The starting design was a 90-residue minibinder against a toxin from Campylobacter fetus, possibly a single domain of it.

Target sequence: MKIYKFMLSILSVCFLNISLQADDDETNFTPLVSIRSLYSGVILSMEDNPSSLIKTNWNLREITLPYIISKDYPFGTVQFVSPVNDNVCLGLSLAGKLTTMSCESTAVGNYGSVFSILPTNTSAVQIEAVAGLNECLSIVNSYASSSMDKFGVRKCIKDPNKNILLENLIVIGSAFMPAKVVR

Starting design: GHLTMRFKLPAGLTLDEKGVRIAEEMTDELGVDVHVAGRERNESGDPNAHKLRFITSQDQLIKADIKLSPADDPDEVNVELKAEIYNAND

A model of the two together, with the target as the first chain:
């Protein structure tokens, strides 16, 4: 009798641990993508170095937010996750600068790493920052020394009667990977 | 509702660090968990004026106007906060 009760307690703890690990695997949907400005052709890269092709890409991850926020994003909300560190995300600082930040900041209500992909009438999109007020990824400084510093935010153009700024048009495309041409 | 607060923070914090500290002050004042949720563009051009958004554990949205000013102690800054609190049905 005592041994059975003790064994049941241990099994309950083990089941809790297994359940927690399974949830992580179910939420990680990831096409590996590149993010490129249609305006300048610049690739938004976590690290500015052509020799590190994998780091020029992002894992696209769907995320769920509280209703008071998500009600304003009918196309869904996502994170752009480092392919080499799954807790490093593209983010928008409160100063309005693009940076990398912890993906887990959303657990405490910081949505700097959360974006919504807005469709357009082209193959390009606008990428809206949830942490901004109507702000979209844009080329703001073509002469900055790093690819990330060339990007910033501008007001999104959501009026169907207005042309979207070319600087706001983003192509989400195929990943860049080392490849060998085979004949 | 409305909220007005005045307090001090350490000098030299980034705006993101200030946002976290301001959320902690609001948590103490309101008795609910408050987290920094985002920004609004500063159209005034004043580098000491910021518009920040916060969210509560009760899914309330807080829109805060923040003014920074020098404190008597050079290791501190004064924070003046004026905010409006919105419920999900607002």
């Amino acid at each position: 009798m005592k041994i059975y009760k003790f064994m049941l307690s241990i099994l309950s703890v083990c089941f809790l641990n297994i359940s927690l690990q399974a949830d992580d695997d179910e939420t990680n949907f990831t096409p590996l993508v590149s993010i490129r400005s249609l305006y300048s052709g610049v690739i938004l890269s976590m690290e500015d170095n052509p020799s590190s092709l994998i780091k020029t890409n992002w894992n696209l991850r769907e995320i769920t937010l509280p209703y008071i926020i998500s009600k304003d994003y009918p196309f869904g909300t996502v994170q752009f996750v480092s392919p080499v560190n799954d807790n490093v995300c593209l983010g928008l600082s409160l100063a309005g600068k693009l940076t990398t930040m912890s993906c887990e900041s959303t657990a405490v209500g910081n949505y700097g790493s959360v974006f919504s992909i807005l469709p357009t009438n082209t193959s390009a999109v606008q990428i809206e920052a949830v942490a901004g007020l109507n702000e979209c990824l844009s080329i703001v400084n073509s002469y900055a020394s790093s690819s990330m510093d060339k990007f910033g935010v501008r007001k999104c153009i959501k009026d169907p009667n207005k042309n979207i700024l070319l600087e706001n048009l983003i192509v989400i495309g195929s990943a860049f990977m080392p490849a060998k041409v085979v004949r | 509702g409305h909220l007005t607060m005045r307090f001090k923070l350490p000098a030299g914090l980034t705006l993101d660090e200030k946002g976290v500290r301001i959320a902690e002050e609001m948590t103490d004042e309101l008795g609910v968990d408050v987290h920094v949720a985002g920004r609004e563009r500063n159209e005034s051009g004043d580098p000491n004026a910021h518009k920040l958004r916060f969210i509560t554990s009760q899914d309330q949205l807080i829109k805060a106007d923040i003014k920074l000013s020098p404190a008597d102690d050079p290791d501190e800054v004064n924070v003046e906060l004026k905010a409006e609190i919105y419920n999900a049905n607002d």

No experiment supports the structures or binding outcomes described here; all were computed.

The binder surrounded target Leu94 with Leu15 and Asp16 from its first helix, Val36 and Arg39 from its second strand, and Leu52 from its third. The second strand also ran along target residues Val108 to Tyr111. Binder Arg39 and Arg41 formed salt bridges with target Glu135, and binder Glu43 with target Lys155. Binder Arg53 hydrogen-bonded to the target backbone from Val130 to Gly132, while binder Ile55 and Leu61 rested against target Ile68.

## Trial 1: position 41

Arg41Tyr: predicted binding deteriorated versus the starting design, which remained the current lead. In this binder loop, arginine had formed a salt bridge with target Glu135 and a hydrogen bond to the backbone of target Val153. Tyrosine merely lay against target Glu135 and Lys155, probably a poor exchange for those polar bonds.

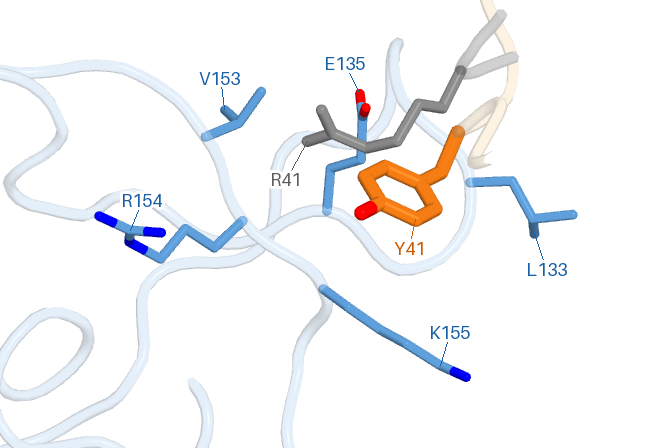
Arg41Tyr, with the old side chain gray, the new one orange, and target Leu133, Glu135, Val153, Arg154 and Lys155 blue. These views use one predicted model apiece and draw its polar contacts as dashes; the description keeps to bonds found in a majority of the models.

## Trial 2: position 40

Introducing Glu40Pro sharply lowered predicted affinity, and the edit was dropped. This loop residue shifted its contact from target Leu133 to Leu94, while binder Leu15 lost its hold on Leu94 and binder Arg39 its hydrogen bond there. Proline restricts the backbone and may have disturbed how the neighbouring strand sat.

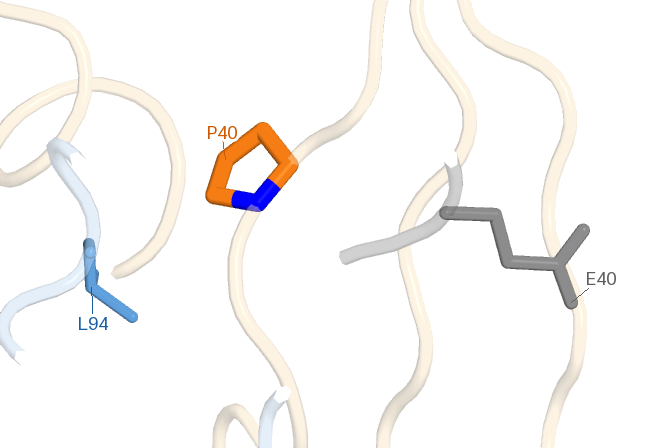
Glu40Pro near target Leu94, with the old binder overlaid on the new pose.

## Trial 3: position 57

Ser57Pro left modelled affinity about unchanged and was not kept. Neither residue made lasting contact with the target, and this binder loop apparently had room for proline's rigidity.

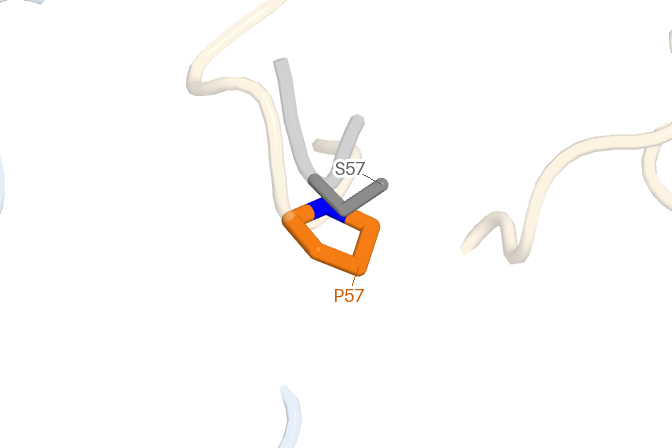
Ser57Pro, with no target residue near enough to draw.

## Trial 4: position 88

Ala88Met probably left the binder holding about as tightly, by prediction, and was not adopted. Alanine in this loop had grazed target Ile68 and Lys71, whereas the longer methionine settled against target Tyr67 and Ile68. The added hydrophobic contact brought no evident benefit.

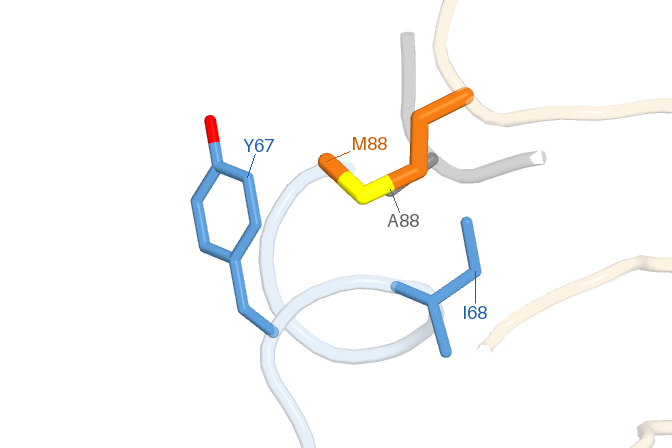
Ala88Met beside target Tyr67 and Ile68.

## Trial 5: position 15

In silico, Leu15Phe lowered affinity, so leucine stayed. Both side chains reached target Leu94 from the first helix, but with phenylalanine, binder Arg53 lost its hydrogen bonds to the target backbone and leaned on target Leu133. The bulkier ring may have shifted the binder's seating.

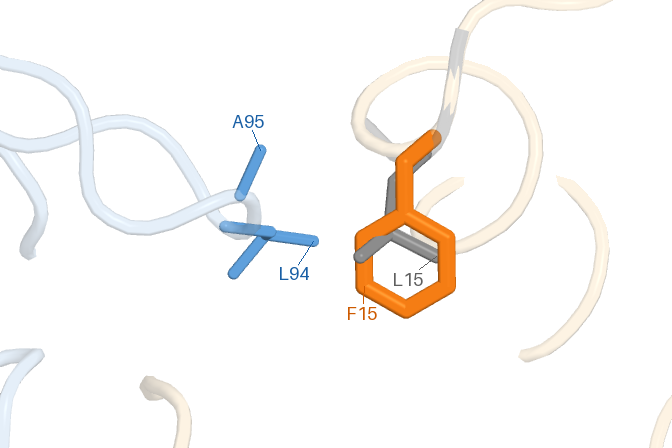
Leu15Phe beside target Leu94 and Ala95.

## Trial 6: position 86

Tyr86Ile: computed binding improved, and this variant became the current lead. Both residues only brushed target Ile68 from the fifth strand, so the contacts did not explain the gain. Isoleucine suits β-strands and might have helped the binder's own fold.

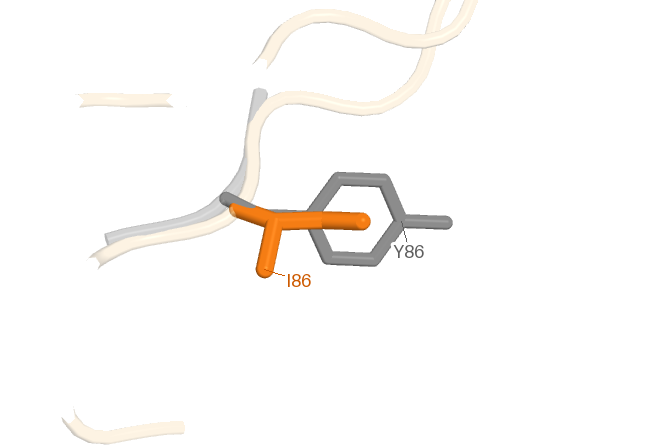
Tyr86Ile, with no target residue within drawing range.

## Trial 7: position 52

Introducing Leu52Pro greatly lowered predicted affinity, and the edit was discarded. Leucine had pressed against target Leu94 from the third strand, and the variant could not be placed reliably on the target. Proline lacks the backbone NH used in strand pairing, so it may have damaged the sheet.

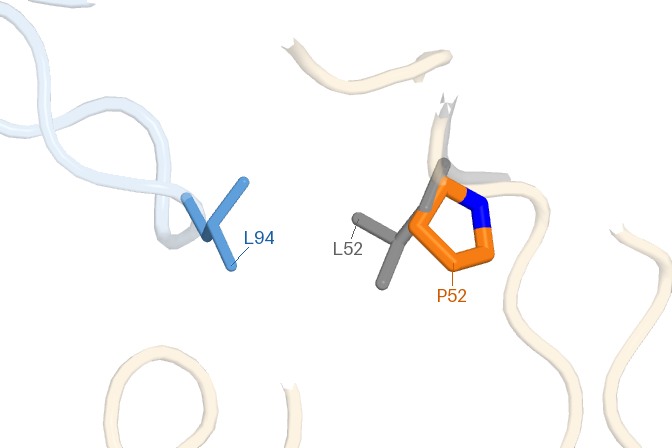
Leu52Pro with target Leu94.

## Trial 8: position 16

Asp16His cut modelled affinity severely and was rejected. Aspartate in the first helix had touched target Ser93 and Leu94 and hydrogen-bonded to the latter's backbone. No dependable binding arrangement emerged with histidine, whose larger ring perhaps could not reproduce that close polar fit.

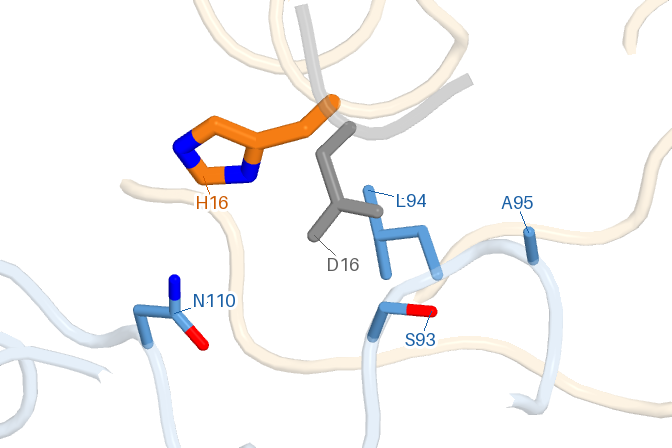
Asp16His with target Ser93, Leu94, Ala95 and Asn110.

## Trial 9: position 19

Gly19Ser was predicted to leave the binder holding far less tightly, so glycine stayed. This first-helix position had only skimmed target Leu94, and the variant's placement was uncertain. Glycine may have mattered for the space it left, which even a small side chain could crowd.

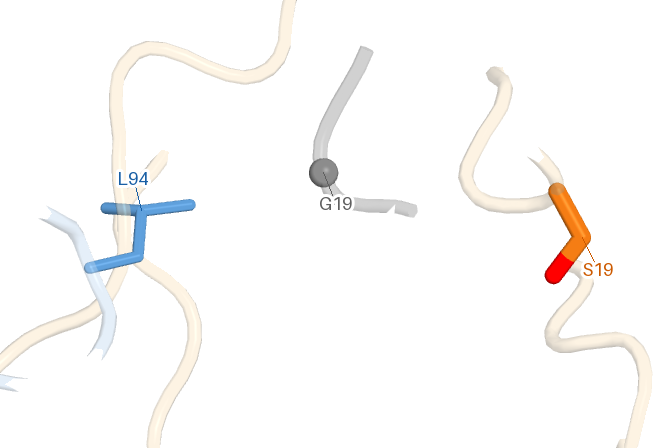
Gly19Ser near target Leu94, with the variant overlaid on the earlier design's pose.

## Trial 10: position 59

In silico, Asp59Glu did not appreciably alter affinity, and the current lead stood. Aspartate in the fourth strand had grazed target Pro66 and Ile68, and the longer glutamate rested on Pro66. Binder Ala37 gained a backbone hydrogen bond with target Tyr111 while binder Ile55 left Ile68, changes that may have cancelled.

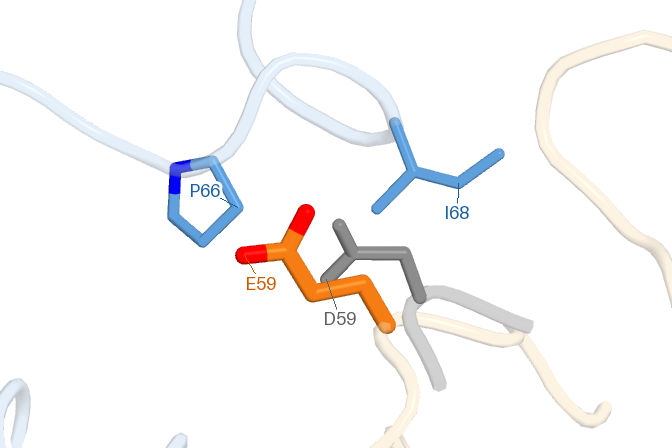
Asp59Glu beside target Pro66 and Ile68.

## Trial 11: position 53

Arg53Lys: predicted binding deteriorated versus the current lead, so arginine was retained. From the third strand, arginine had hydrogen-bonded to the backbone of target Val130, and lysine reached both Val130 and Gly132. Binder Arg39, however, lost a backbone hydrogen bond with target Leu133. The contacts gave no clear cause, but positive charge alone seemed insufficient here.

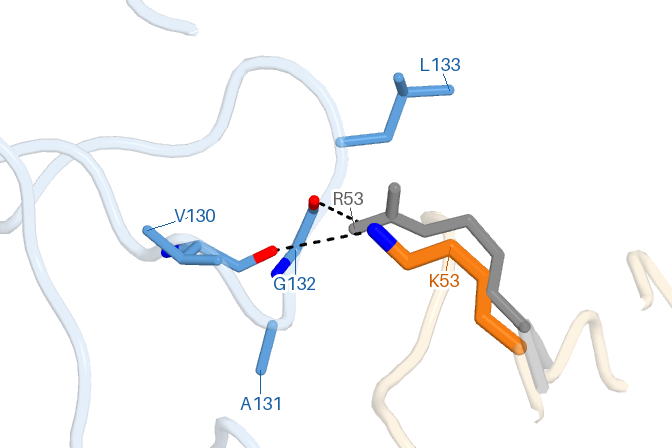
Arg53Lys beside target Val130, Ala131, Gly132 and Leu133.

## Trial 12: position 40

Introducing Glu40Lys kept computed affinity about level, and the edit was set aside. Either loop residue lay against target Leu133, suggesting that charge mattered little here. Binder Ala37 gained a backbone hydrogen bond with target Tyr111, while binder Arg39, Arg53 and Ile55 lost contact with target Leu92, Val130 and Ile68, respectively.

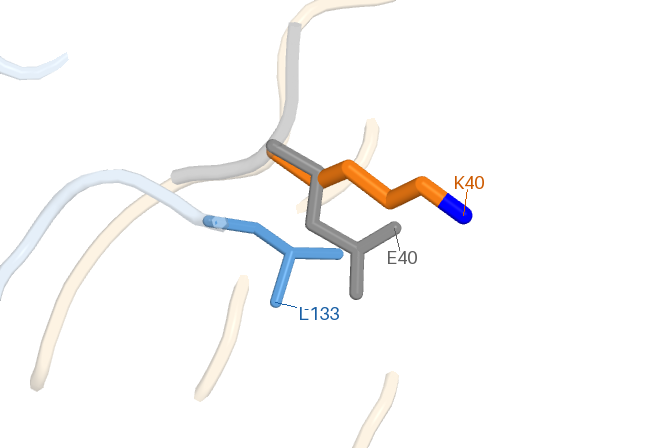
Glu40Lys beside target Leu133.

## Trial 13: position 37

Ala37Thr raised modelled affinity and joined Tyr86Ile in the current lead. Threonine kept this second-strand position against target Tyr111 and added a hydrogen bond to the backbone of target Gly109, although binder Ile55 lost touch with target Ile68. A somewhat larger, β-branched side chain plausibly suited the strand and fitted this target loop more closely.

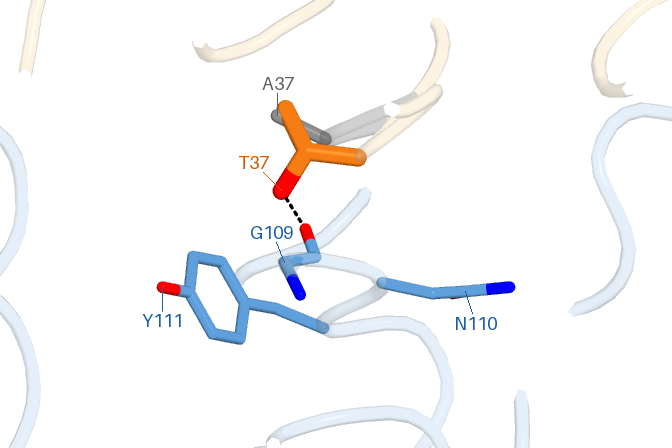
Ala37Thr beside target Gly109, Asn110 and Tyr111.

## Trial 14: position 39

Arg39Trp left the binder holding far less tightly in the prediction and was discarded. Tryptophan preserved this second-strand residue's contacts with target Leu94, Gly96 and Ala131, but lost the salt bridge to target Glu135 and the hydrogen bond to Leu94. Binder Arg41 and Leu52 also parted from target Val153 and Leu94, respectively. The large ring probably crowded the site without giving Glu135 a polar partner.

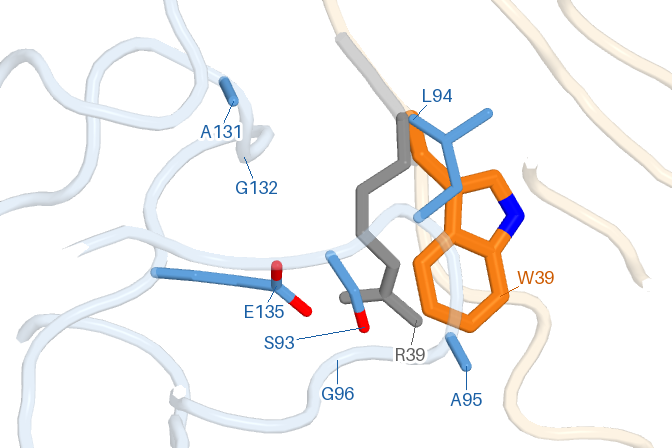
Arg39Trp among target residues including Leu94, Gly96, Ala131 and Glu135.

## Trial 15: position 37

In silico, Thr37Ile made little difference to affinity, so threonine stayed. Isoleucine gave up the hydrogen bond to target Gly109 but nestled against target Ile69, Gly109 and Tyr111. Either hydrophobic contact replaced that bond, or the shared β-branched shape mattered more than the hydroxyl.

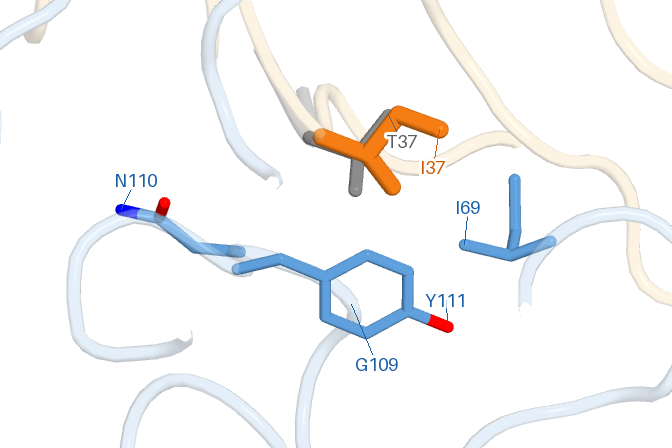
Thr37Ile beside target Ile69, Gly109, Asn110 and Tyr111.

## Trial 16: position 61

Leu61Thr: predicted binding held steady, and the current lead was unchanged. The shorter side chain in the fourth strand scarcely reached target Ile68, but binder Ile55 regained that contact, perhaps compensating. Binder Thr37 and Arg53 also lost hydrogen bonds to the target backbone at no evident cost.

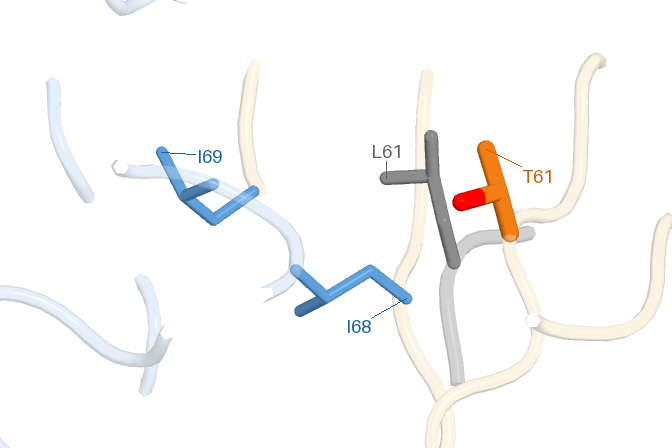
Leu61Thr beside target Ile68 and Ile69.

## Trial 17: position 39

Introducing Arg39Tyr raised predicted affinity, and the edit entered the current lead. Tyrosine lay against target Leu92, Ala131 and Gly132 as well as Leu94 and Gly96, and kept the backbone pairing with Ala131. A hydrogen bond to target Glu135 replaced the salt bridge. Broad ring contact with a polar tip, which tryptophan lacked, probably outweighed the lost hydrogen bond to Leu94 and a new like-charge approach between binder Arg41 and target Lys155.

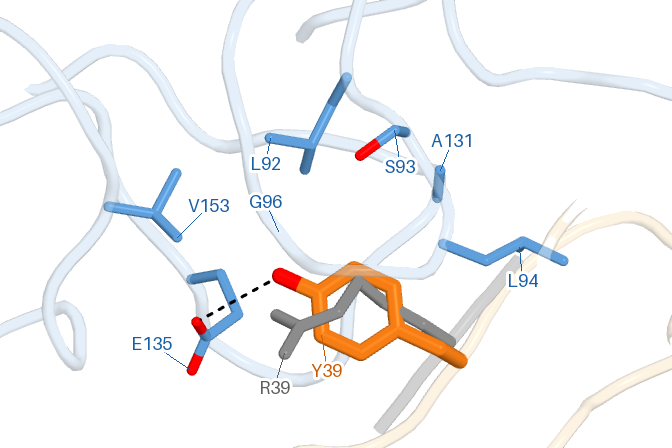
Arg39Tyr among target residues including Leu92, Leu94, Gly96, Ala131 and Glu135.

## Trial 18: position 52

Leu52Phe was predicted to leave the binder holding less tightly and was not kept. Phenylalanine still met target Leu94, but binder Tyr39 lost contact with target Leu92 and Gly96, and binder Asp16 with target Ser93. Binder Arg41 gained contacts with Leu94 and Gly96. The extra bulk in the third strand seemed to displace well-fitted neighbours.

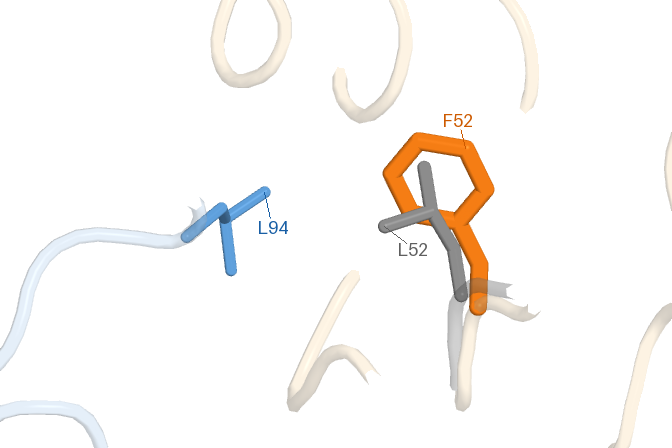
Leu52Phe beside target Leu94.

## The final design

The best design came from trial 17 and carried Ala37Thr, Arg39Tyr and Tyr86Ile. Its predicted binding was far better than that of the start, and its interface was modelled with confidence.

Final sequence: GHLTMRFKLPAGLTLDEKGVRIAEEMTDELGVDVHVTGYERNESGDPNAHKLRFITSQDQLIKADIKLSPADDPDEVNVELKAEIINAND

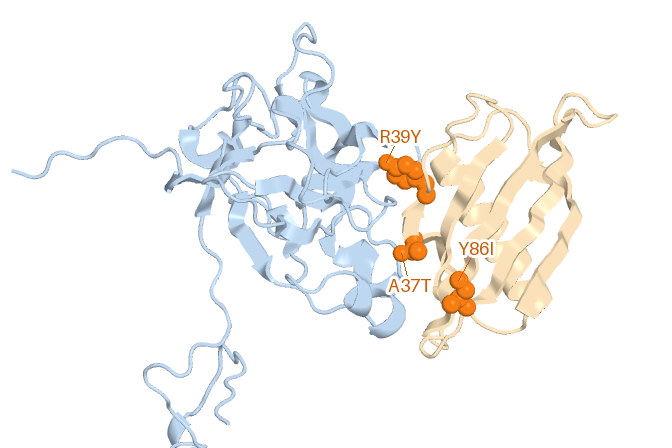
The whole final complex, with the target pale blue, the binder pale orange and the side chains that differ from the start as orange spheres.

## What this target wants

The predictions favored a snug enclosure of target Leu94 by binder Leu15, Asp16, Val36, Tyr39 and Leu52, with Gly19 apparently leaving room. At binder position 39 they preferred tyrosine, whose ring covered nearby target surface while its hydroxyl could reach target Glu135. Position 37 did best with a β-branched residue, threonine or isoleucine, against target Gly109 and Tyr111. Arginine beat the one alternative tried at each of binder positions 41 and 53, and isoleucine helped at 86 for reasons the contacts left open.

The edits at binder positions 57, 59, 61 and 88 changed little, as did charge reversal at 40. The predictions argued against larger side chains at 15, 16, 19 and 52, tryptophan at 39, and proline at 40 or 52.